Mutating a nanobody against an acyl-CoA thioesterase

The target is an acyl-CoA thioesterase from Candidatus Hydrogenedentes: MQRAQGGARPLLVGRPIQIQPYDIDFAAHVNNAVYVRWLEDLRMDMLRAYCPMRPLMEEGLAPVVAATHIRYVKPLKLFDAPVGRMWCAEMGRATLTLEAEIAVGDTVYTAATQRVMMVNWRTEKAARVPLELRERFAREAGP

The starting nanobody, numbered sequentially along its chain, is: QVQLVESGGGLVQPGRSLRLSCAASGYISPPDSVAWYRQAPGKQRELVASILDEKRIEYADSVKGRFTISRDNGKNTVYLQMNSLKPEDTAVYYCNVINGDYWGQGTQVTVSS

A model of the two together, with the target as the first chain:
Amino acid sequence: MQRAQGGARPLLVGRPIQIQPYDIDFAAHVNNAVYVRWLEDLRMDMLRAYCPMRPLMEEGLAPVVAATHIRYVKPLKLFDAPVGRMWCAEMGRATLTLEAEIAVGDTVYTAATQRVMMVNWRTEKAARVPLELRERFAREAGP
Amino acid sequence: QVQLVESGGGLVQPGRSLRLSCAASGYISPPDSVAWYRQAPGKQRELVASILDEKRIEYADSVKGRFTISRDNGKNTVYLQMNSLKPEDTAVYYCNVINGDYWGQGTQVTVSS
């Protein structure tokens, strides 16, 4: 189990988030379920950026989200222009702890953590995190 | 440290085209998203387009079909092709490397008849 040090953010991805009118509930705030979709978008960006899909498909590996924790510090509204960022804060043999922030300017509006387990769907057992992800995490995890 | 320099702005008539460039003086990894923002006087800065890679491109509704974002990782440069320009496109255009939150100084685009 290795944890990122010194404020490092291994495997960092980021994207602007466009809030749509259909994302807004009757309280004029972004619906809580929408945040989960934004986390999925960030996670898919991370996989596309750092992990070739061919080894995952050929070995029968699937990342499975085991837990999601979201803290709604400040509600987002229709005309806010947030940026979502996600990184891997901690990596074990078969697990990743992903952290995310959704911010407007310098202000964090939402903080989240997702625990991800690599699973081989053919054997139904935990599988090791792919080499490419492990190597990049090690290089970027800080001093 | 990444430094960004925008270029390609200018004064053009409505219906014409401009191509903006954002050149980076440091390594921009393919995983790092780059966005173009614009800010008109007295208005908030707004997203125009963003690109992570050729399959992950987003546009603001107001520019879809007219603007095209692209990147050349070999030259550490991101482009914004702006076609069918309208007066409401008048703004300072900024490029931004999202992960590190690096910004350029901006380039002025003025669309005027």

All structures and outcomes here are computed predictions, untested by experiment.

The first step is Pro31Ile in CDR1, where the proline rests against target Ala49 and Tyr50. This variant is predicted to bind worse than the starting design, which remains the current lead. It cannot be placed reliably on the target; a branched side chain may fit poorly beside this helix.

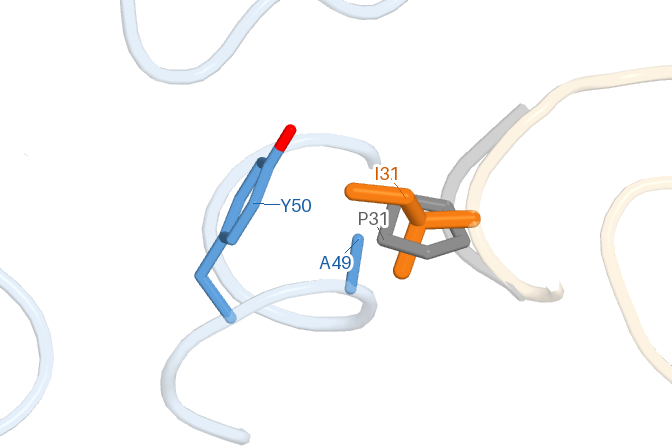
Pro31Ile is shown with the old side chain in gray, the new one in orange, and target Ala49 and Tyr50 in blue. The close-ups each come from a single predicted structure, whose polar contacts are dashed; only those that persist from model to model count as bonds in the text.

Glu58Pro+Asp101Ser replaces a CDR2 glutamate that grazes target Arg15 and Gln18 and a CDR3 aspartate that grazes target Arg85. Predicted binding is far worse than that of the current lead. No dependable pose emerges. Proline may strain the backbone, though either mutation could be responsible.

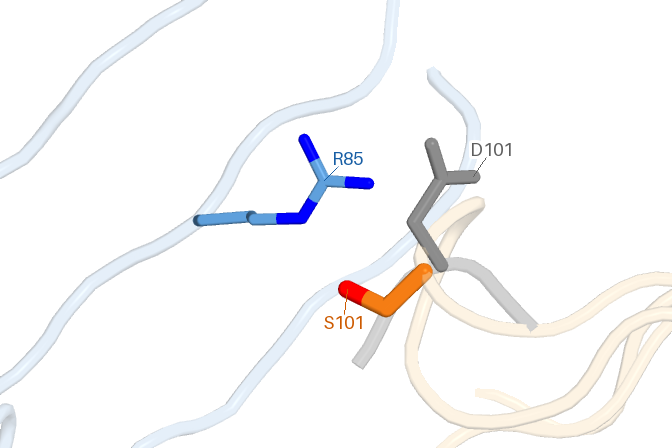
Asp101Ser is overlaid on the lead's pose beside target Arg85.

Next comes Tyr59Ser+Ile98Leu. Binder Tyr59 and Ile98 make backbone hydrogen bonds to target Gln18 and Arg85, respectively, and the isoleucine lies against target Gly14, Arg15 and Pro16. Modelled binding is diminished, and the pose is uncertain. Both backbone bonds could in principle survive, so side-chain shape may be the issue.

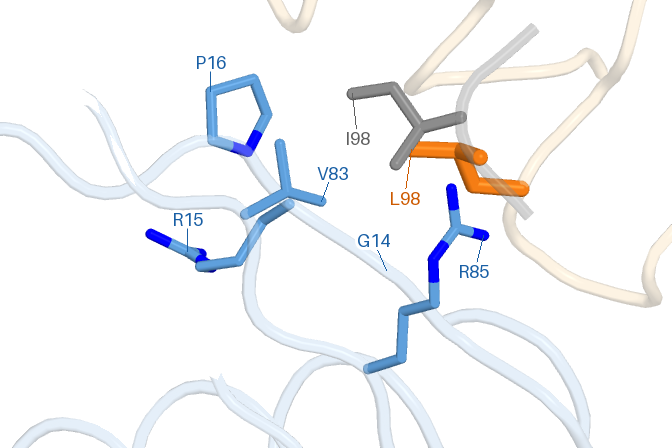
Ile98Leu is shown with target Gly14, Arg15, Pro16, Val83 and Arg85.

Ser33Pro+Ser50Gly+Ile98Ser alters the same isoleucine and two serines: binder Ser33 hydrogen-bonds to the backbone of target Gly14, and binder Ser50 touches target Pro16. If these mutations are introduced, a large impairment is expected. The variant has no convincing pose, plausibly because it gives up both a hydrogen-bonding group and nonpolar bulk.

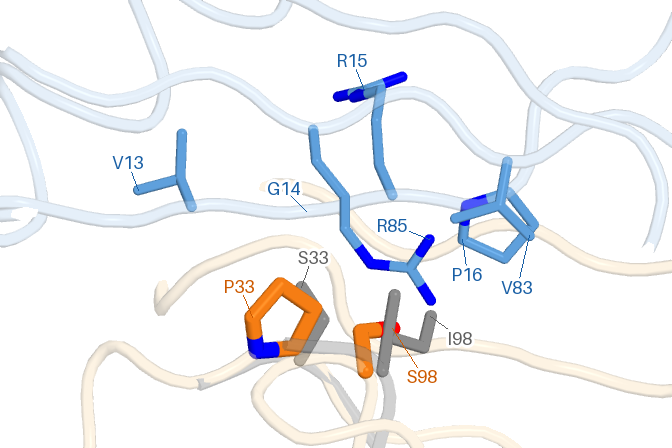
Ile98Ser and Ser33Pro are overlaid on the lead's pose near target Gly14, Arg15, Pro16 and Val83.

In Pro31Gly+Leu52Tyr+Asn99Asp, the proline changes along with a leucine touching target Asp45 and an asparagine that hydrogen-bonds to the target backbone at Leu12 and Gly14. The variant is predicted to bind far worse. Its contacts are unresolved, but burying a negative charge against the target backbone is one possible cost.

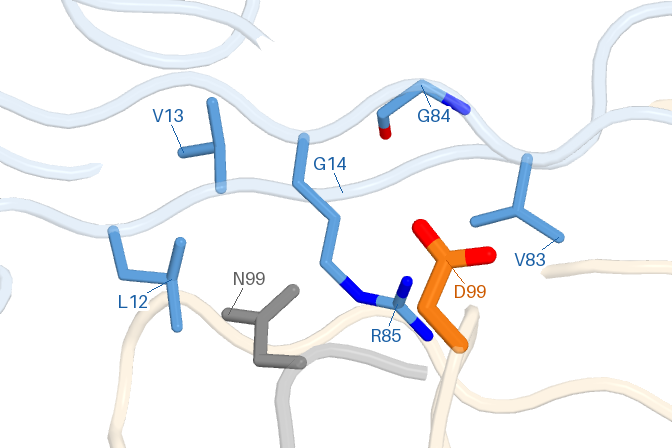
Asn99Asp is overlaid on the lead's pose near target Leu12, Val13, Gly14 and Arg85.

Ser29Gly changes a CDR1 residue with no lasting target contact. Computed binding is worse than that of the current lead, with no reliable pose. Contacts do not explain this, although glycine might loosen the loop.

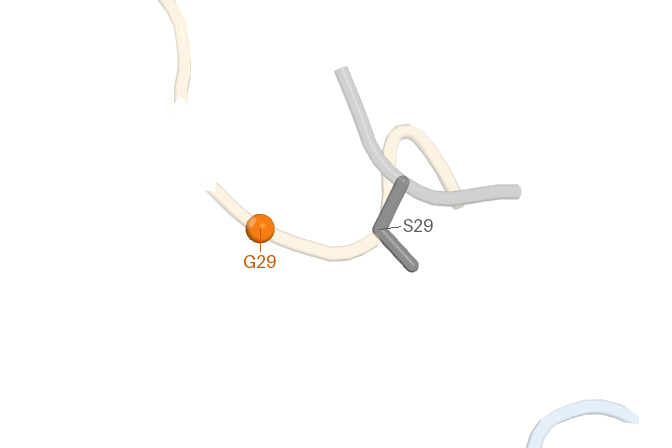
Ser29Gly is overlaid on the lead's pose, with no target residue close enough to draw.

The next step, Glu58Asn, shortens and neutralizes the side chain brushing target Arg15 and Gln18. Predicted binding is diminished. Without a trustworthy pose, one can only suggest that asparagine is too short to engage these residues.

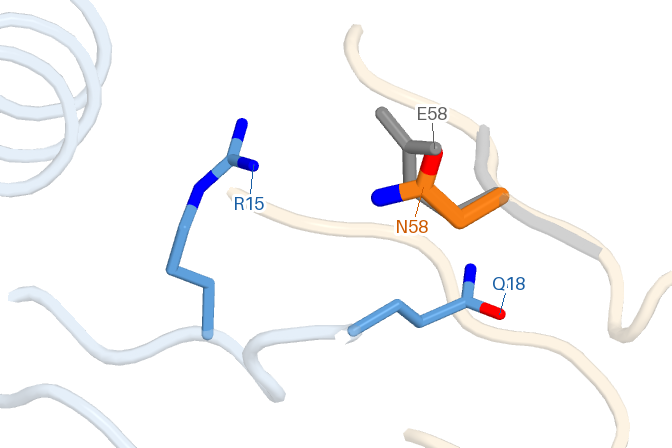
Glu58Asn is overlaid on the lead's pose beside target Arg15 and Gln18.

Pro31Asp puts a charge where proline meets target Ala49 and Tyr50. With this mutation, the forecast is a large loss of binding. The placement is uncertain, but a carboxylate would probably be poorly hydrated against this mostly nonpolar patch.

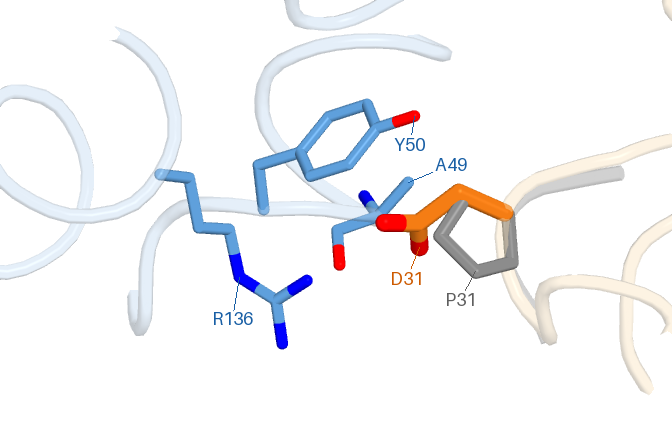
Pro31Asp is overlaid on the lead's pose near target Ala49, Tyr50 and Arg136.

Asn99Ala+Asp101Asn changes two CDR3 residues: the asparagine contacting target Leu12, Val13 and Gly14, and the aspartate skimming target Arg85. This variant is predicted to bind better and becomes the current lead. Binder Ala99 loses the asparagine's hydrogen bonds, keeps its packing against target Leu12 and Val13, and gains a backbone hydrogen bond to target Arg85, which binder Asn101 only grazes. Binder Lys55 now meets target Arg48, despite their like charges. The small alanine may let the loop sit closer, but the two mutations cannot be credited separately.

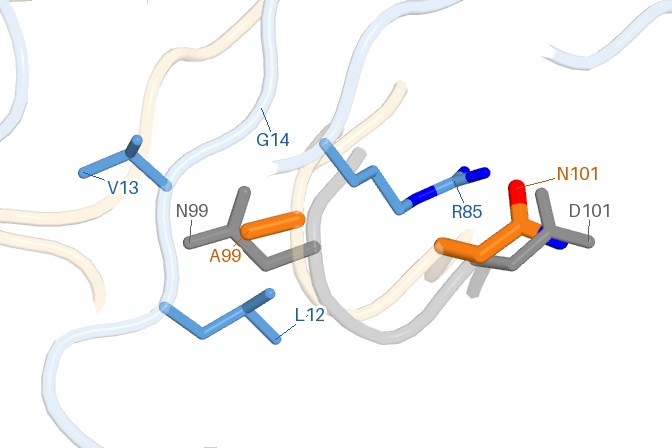
Asn99Ala and Asp101Asn are shown with target Leu12, Val13, Gly14 and Arg85.

Asp32Asn neutralizes a CDR1 residue that has no consistent target contact. Predicted binding is better than that of the current lead, so the mutation is carried forward. The asparagine lightly touches target Leu12 and Val13, and the charge of binder Lys55 no longer lies close to target Arg48. A neutral amide is probably easier to accommodate beside nonpolar residues.

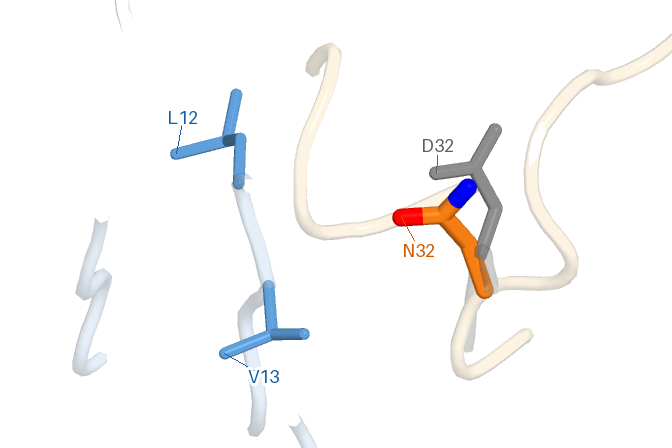
Asp32Asn is shown with target Leu12 and Val13.

Ser33Tyr puts an aromatic ring in place of the serine bonded to the backbone of target Gly14. Modelled binding is essentially unaffected, and the current lead stays. The tyrosine lies against target Arg15 and Pro16 and hydrogen-bonds to the arginine. Binder Glu58 and Asn101 gain contact with target Gln18 and Arg85, respectively, while binder Leu47 and Ser50 lose their packing around target Pro16. Gains and losses appear to cancel.

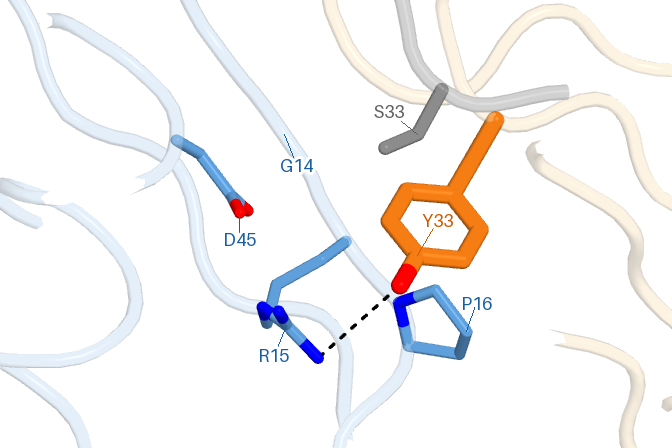
Ser33Tyr is shown with target Gly14, Arg15, Pro16 and Asp45.

Pro30Tyr+Leu52Pro replaces a proline with no stable contact and the leucine against target Asp45. If both are introduced, binding is expected to fall sharply. The new tyrosine only skims target Arg48 and Ala49, and the new proline grazes target Arg15. Binder Arg56 switches its salt bridge from target Asp45 to Asp41, binder Asp53 approaches the like-charged target Asp45, and binder Tyr59 loses its bond to target Gln18. These shifts suggest that CDR2 is displaced.

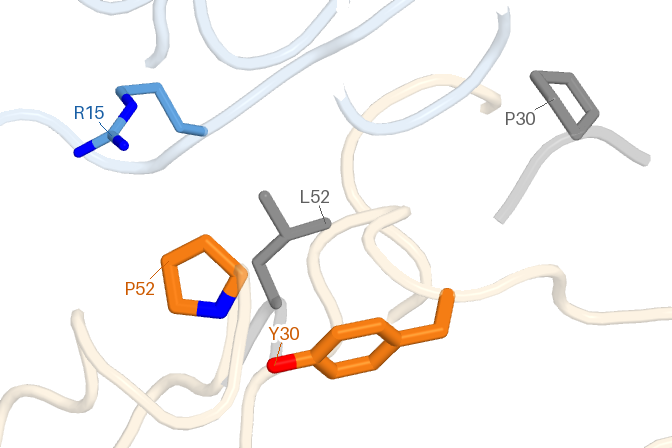
Pro30Tyr and Leu52Pro are shown with target Arg15, with the old binder overlaid on the new pose.

Glu58Asn+Ile98Asn+Ala99Met changes the CDR3 pair covering target Leu12 through Pro16, plus a glutamate that, in the current lead, forms a salt bridge with target Arg15 and a hydrogen bond with target Gln18. The variant is predicted to bind far worse and has no reliable pose. Lost charge pairing, lost hydrophobic packing and crowding by methionine could all contribute.

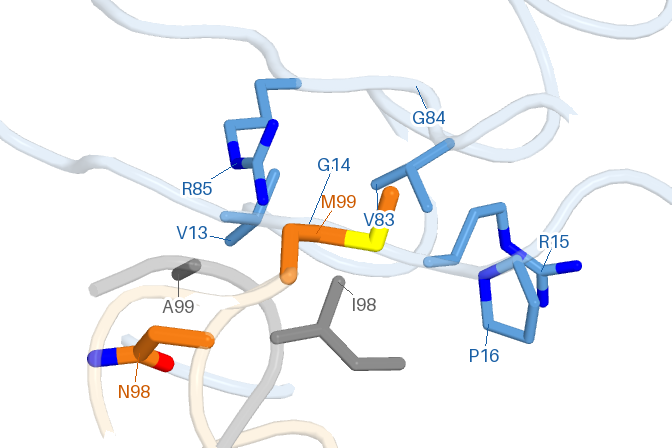
Ile98Asn and Ala99Met are overlaid on the lead's pose near target Val13 through Pro16 and Val83 through Arg85.

Asp53Thr+Arg56Tyr+Ala99Val replaces the salt-bridge partners of target Arg48 and Asp45 and enlarges the alanine against target Leu12 and Val13. Computed binding is far worse than that of the current lead. The threonine makes no lasting contact, the tyrosine only leans on target Arg48, and the valine keeps the alanine's contacts. The missing salt bridges therefore seem the likelier cause.

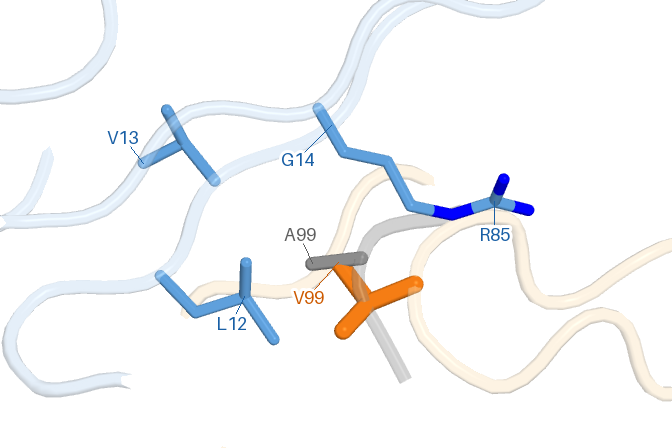
Ala99Val is shown with target Leu12, Val13, Gly14 and Arg85.

Asp53Lys+Arg56Lys+Ile98Gln alters the same charged pair, along with the isoleucine over target Gly14 through Pro16. Predicted binding is greatly diminished. The nanobody adopts a different pose, with neither lysine steadily engaged and the glutamine contacting target Arg9, Leu12, Tyr50 and Glu140. Reversing a charge while making a hydrophobic anchor polar probably undermines the original arrangement.

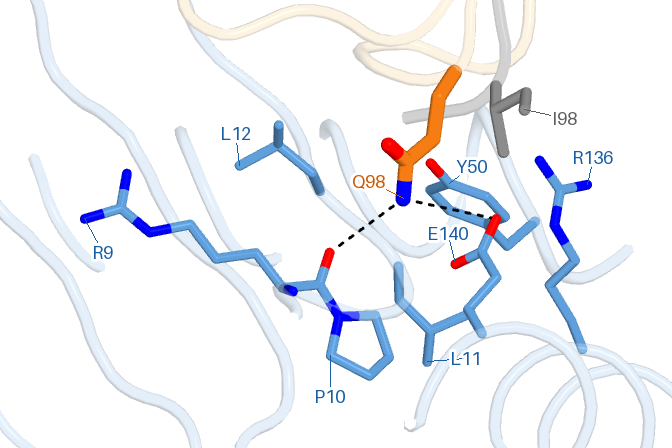
Ile98Gln is shown near target Arg9, Leu12, Tyr50 and Glu140, with the old binder overlaid on the new pose.

Pro31Gly+Ser33Tyr+Glu58Leu replaces a proline now just brushing target Ala49, the serine bonded to target Gly14, and the glutamate engaging target Arg15 and Gln18. With these mutations, binding is expected to improve, and the variant becomes the current lead. The glycine grazes target Val13, Asp45 and Ala49, the tyrosine covers target Arg15 and Pro16, and the leucine rests against target Pro16 and Gln18. Again, binder Asn101 hydrogen-bonds to target Arg85, while binder Leu47 and Ser50 lose their packing. Since Ser33Tyr alone makes little difference, the gain presumably needs at least one of its companions, perhaps through tyrosine and leucine jointly enclosing target Pro16.

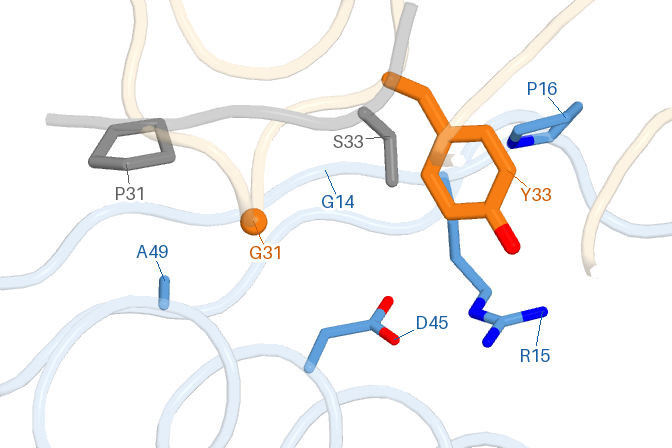
Ser33Tyr and Pro31Gly are shown with target Gly14, Arg15, Pro16, Asp45 and Ala49.

The best design overall carries Pro31Gly+Asp32Asn+Ser33Tyr+Glu58Leu+Asn99Ala+Asp101Asn. It is predicted to bind far better than the starting nanobody, with moderate confidence in the modelled interface.

Its sequence is: QVQLVESGGGLVQPGRSLRLSCAASGYISPGNYVAWYRQAPGKQRELVASILDEKRILYADSVKGRFTISRDNGKNTVYLQMNSLKPEDTAVYYCNVIAGNYWGQGTQVTVSS

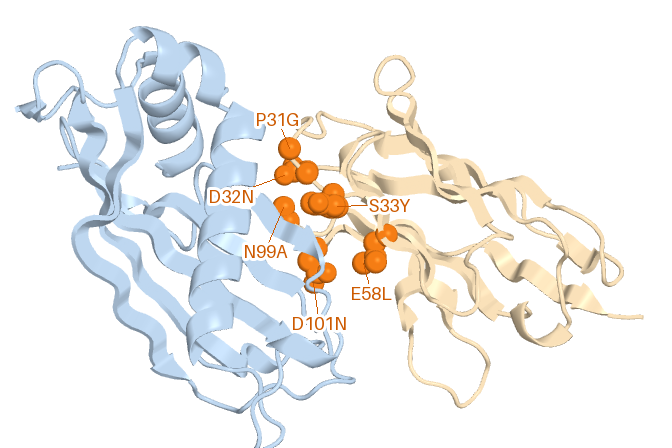
The final complex is shown with the target in pale blue, the binder in pale orange and the mutated side chains as orange spheres.

Against this target, the predictions favor a binder that covers target Leu12 through Pro16 and hydrogen-bonds to target Arg85. In CDR3, that means isoleucine at 98, a small nonpolar residue at 99 and a neutral amide at 101. Elsewhere in the binder, they favor asparagine at 32 and the combination of glycine at 31, tyrosine at 33 and leucine at 58.

They also favor keeping binder Leu52, Asp53 and Arg56 near the target helix bearing Asp45 and Arg48, although the final model shows packing there rather than salt bridges. Single mutations argue against glycine at binder position 29, isoleucine or aspartate at 31, and asparagine at 58. New prolines in the binding loops and replacements for binder Ile98 also look unfavorable, though that evidence comes only from combined mutations.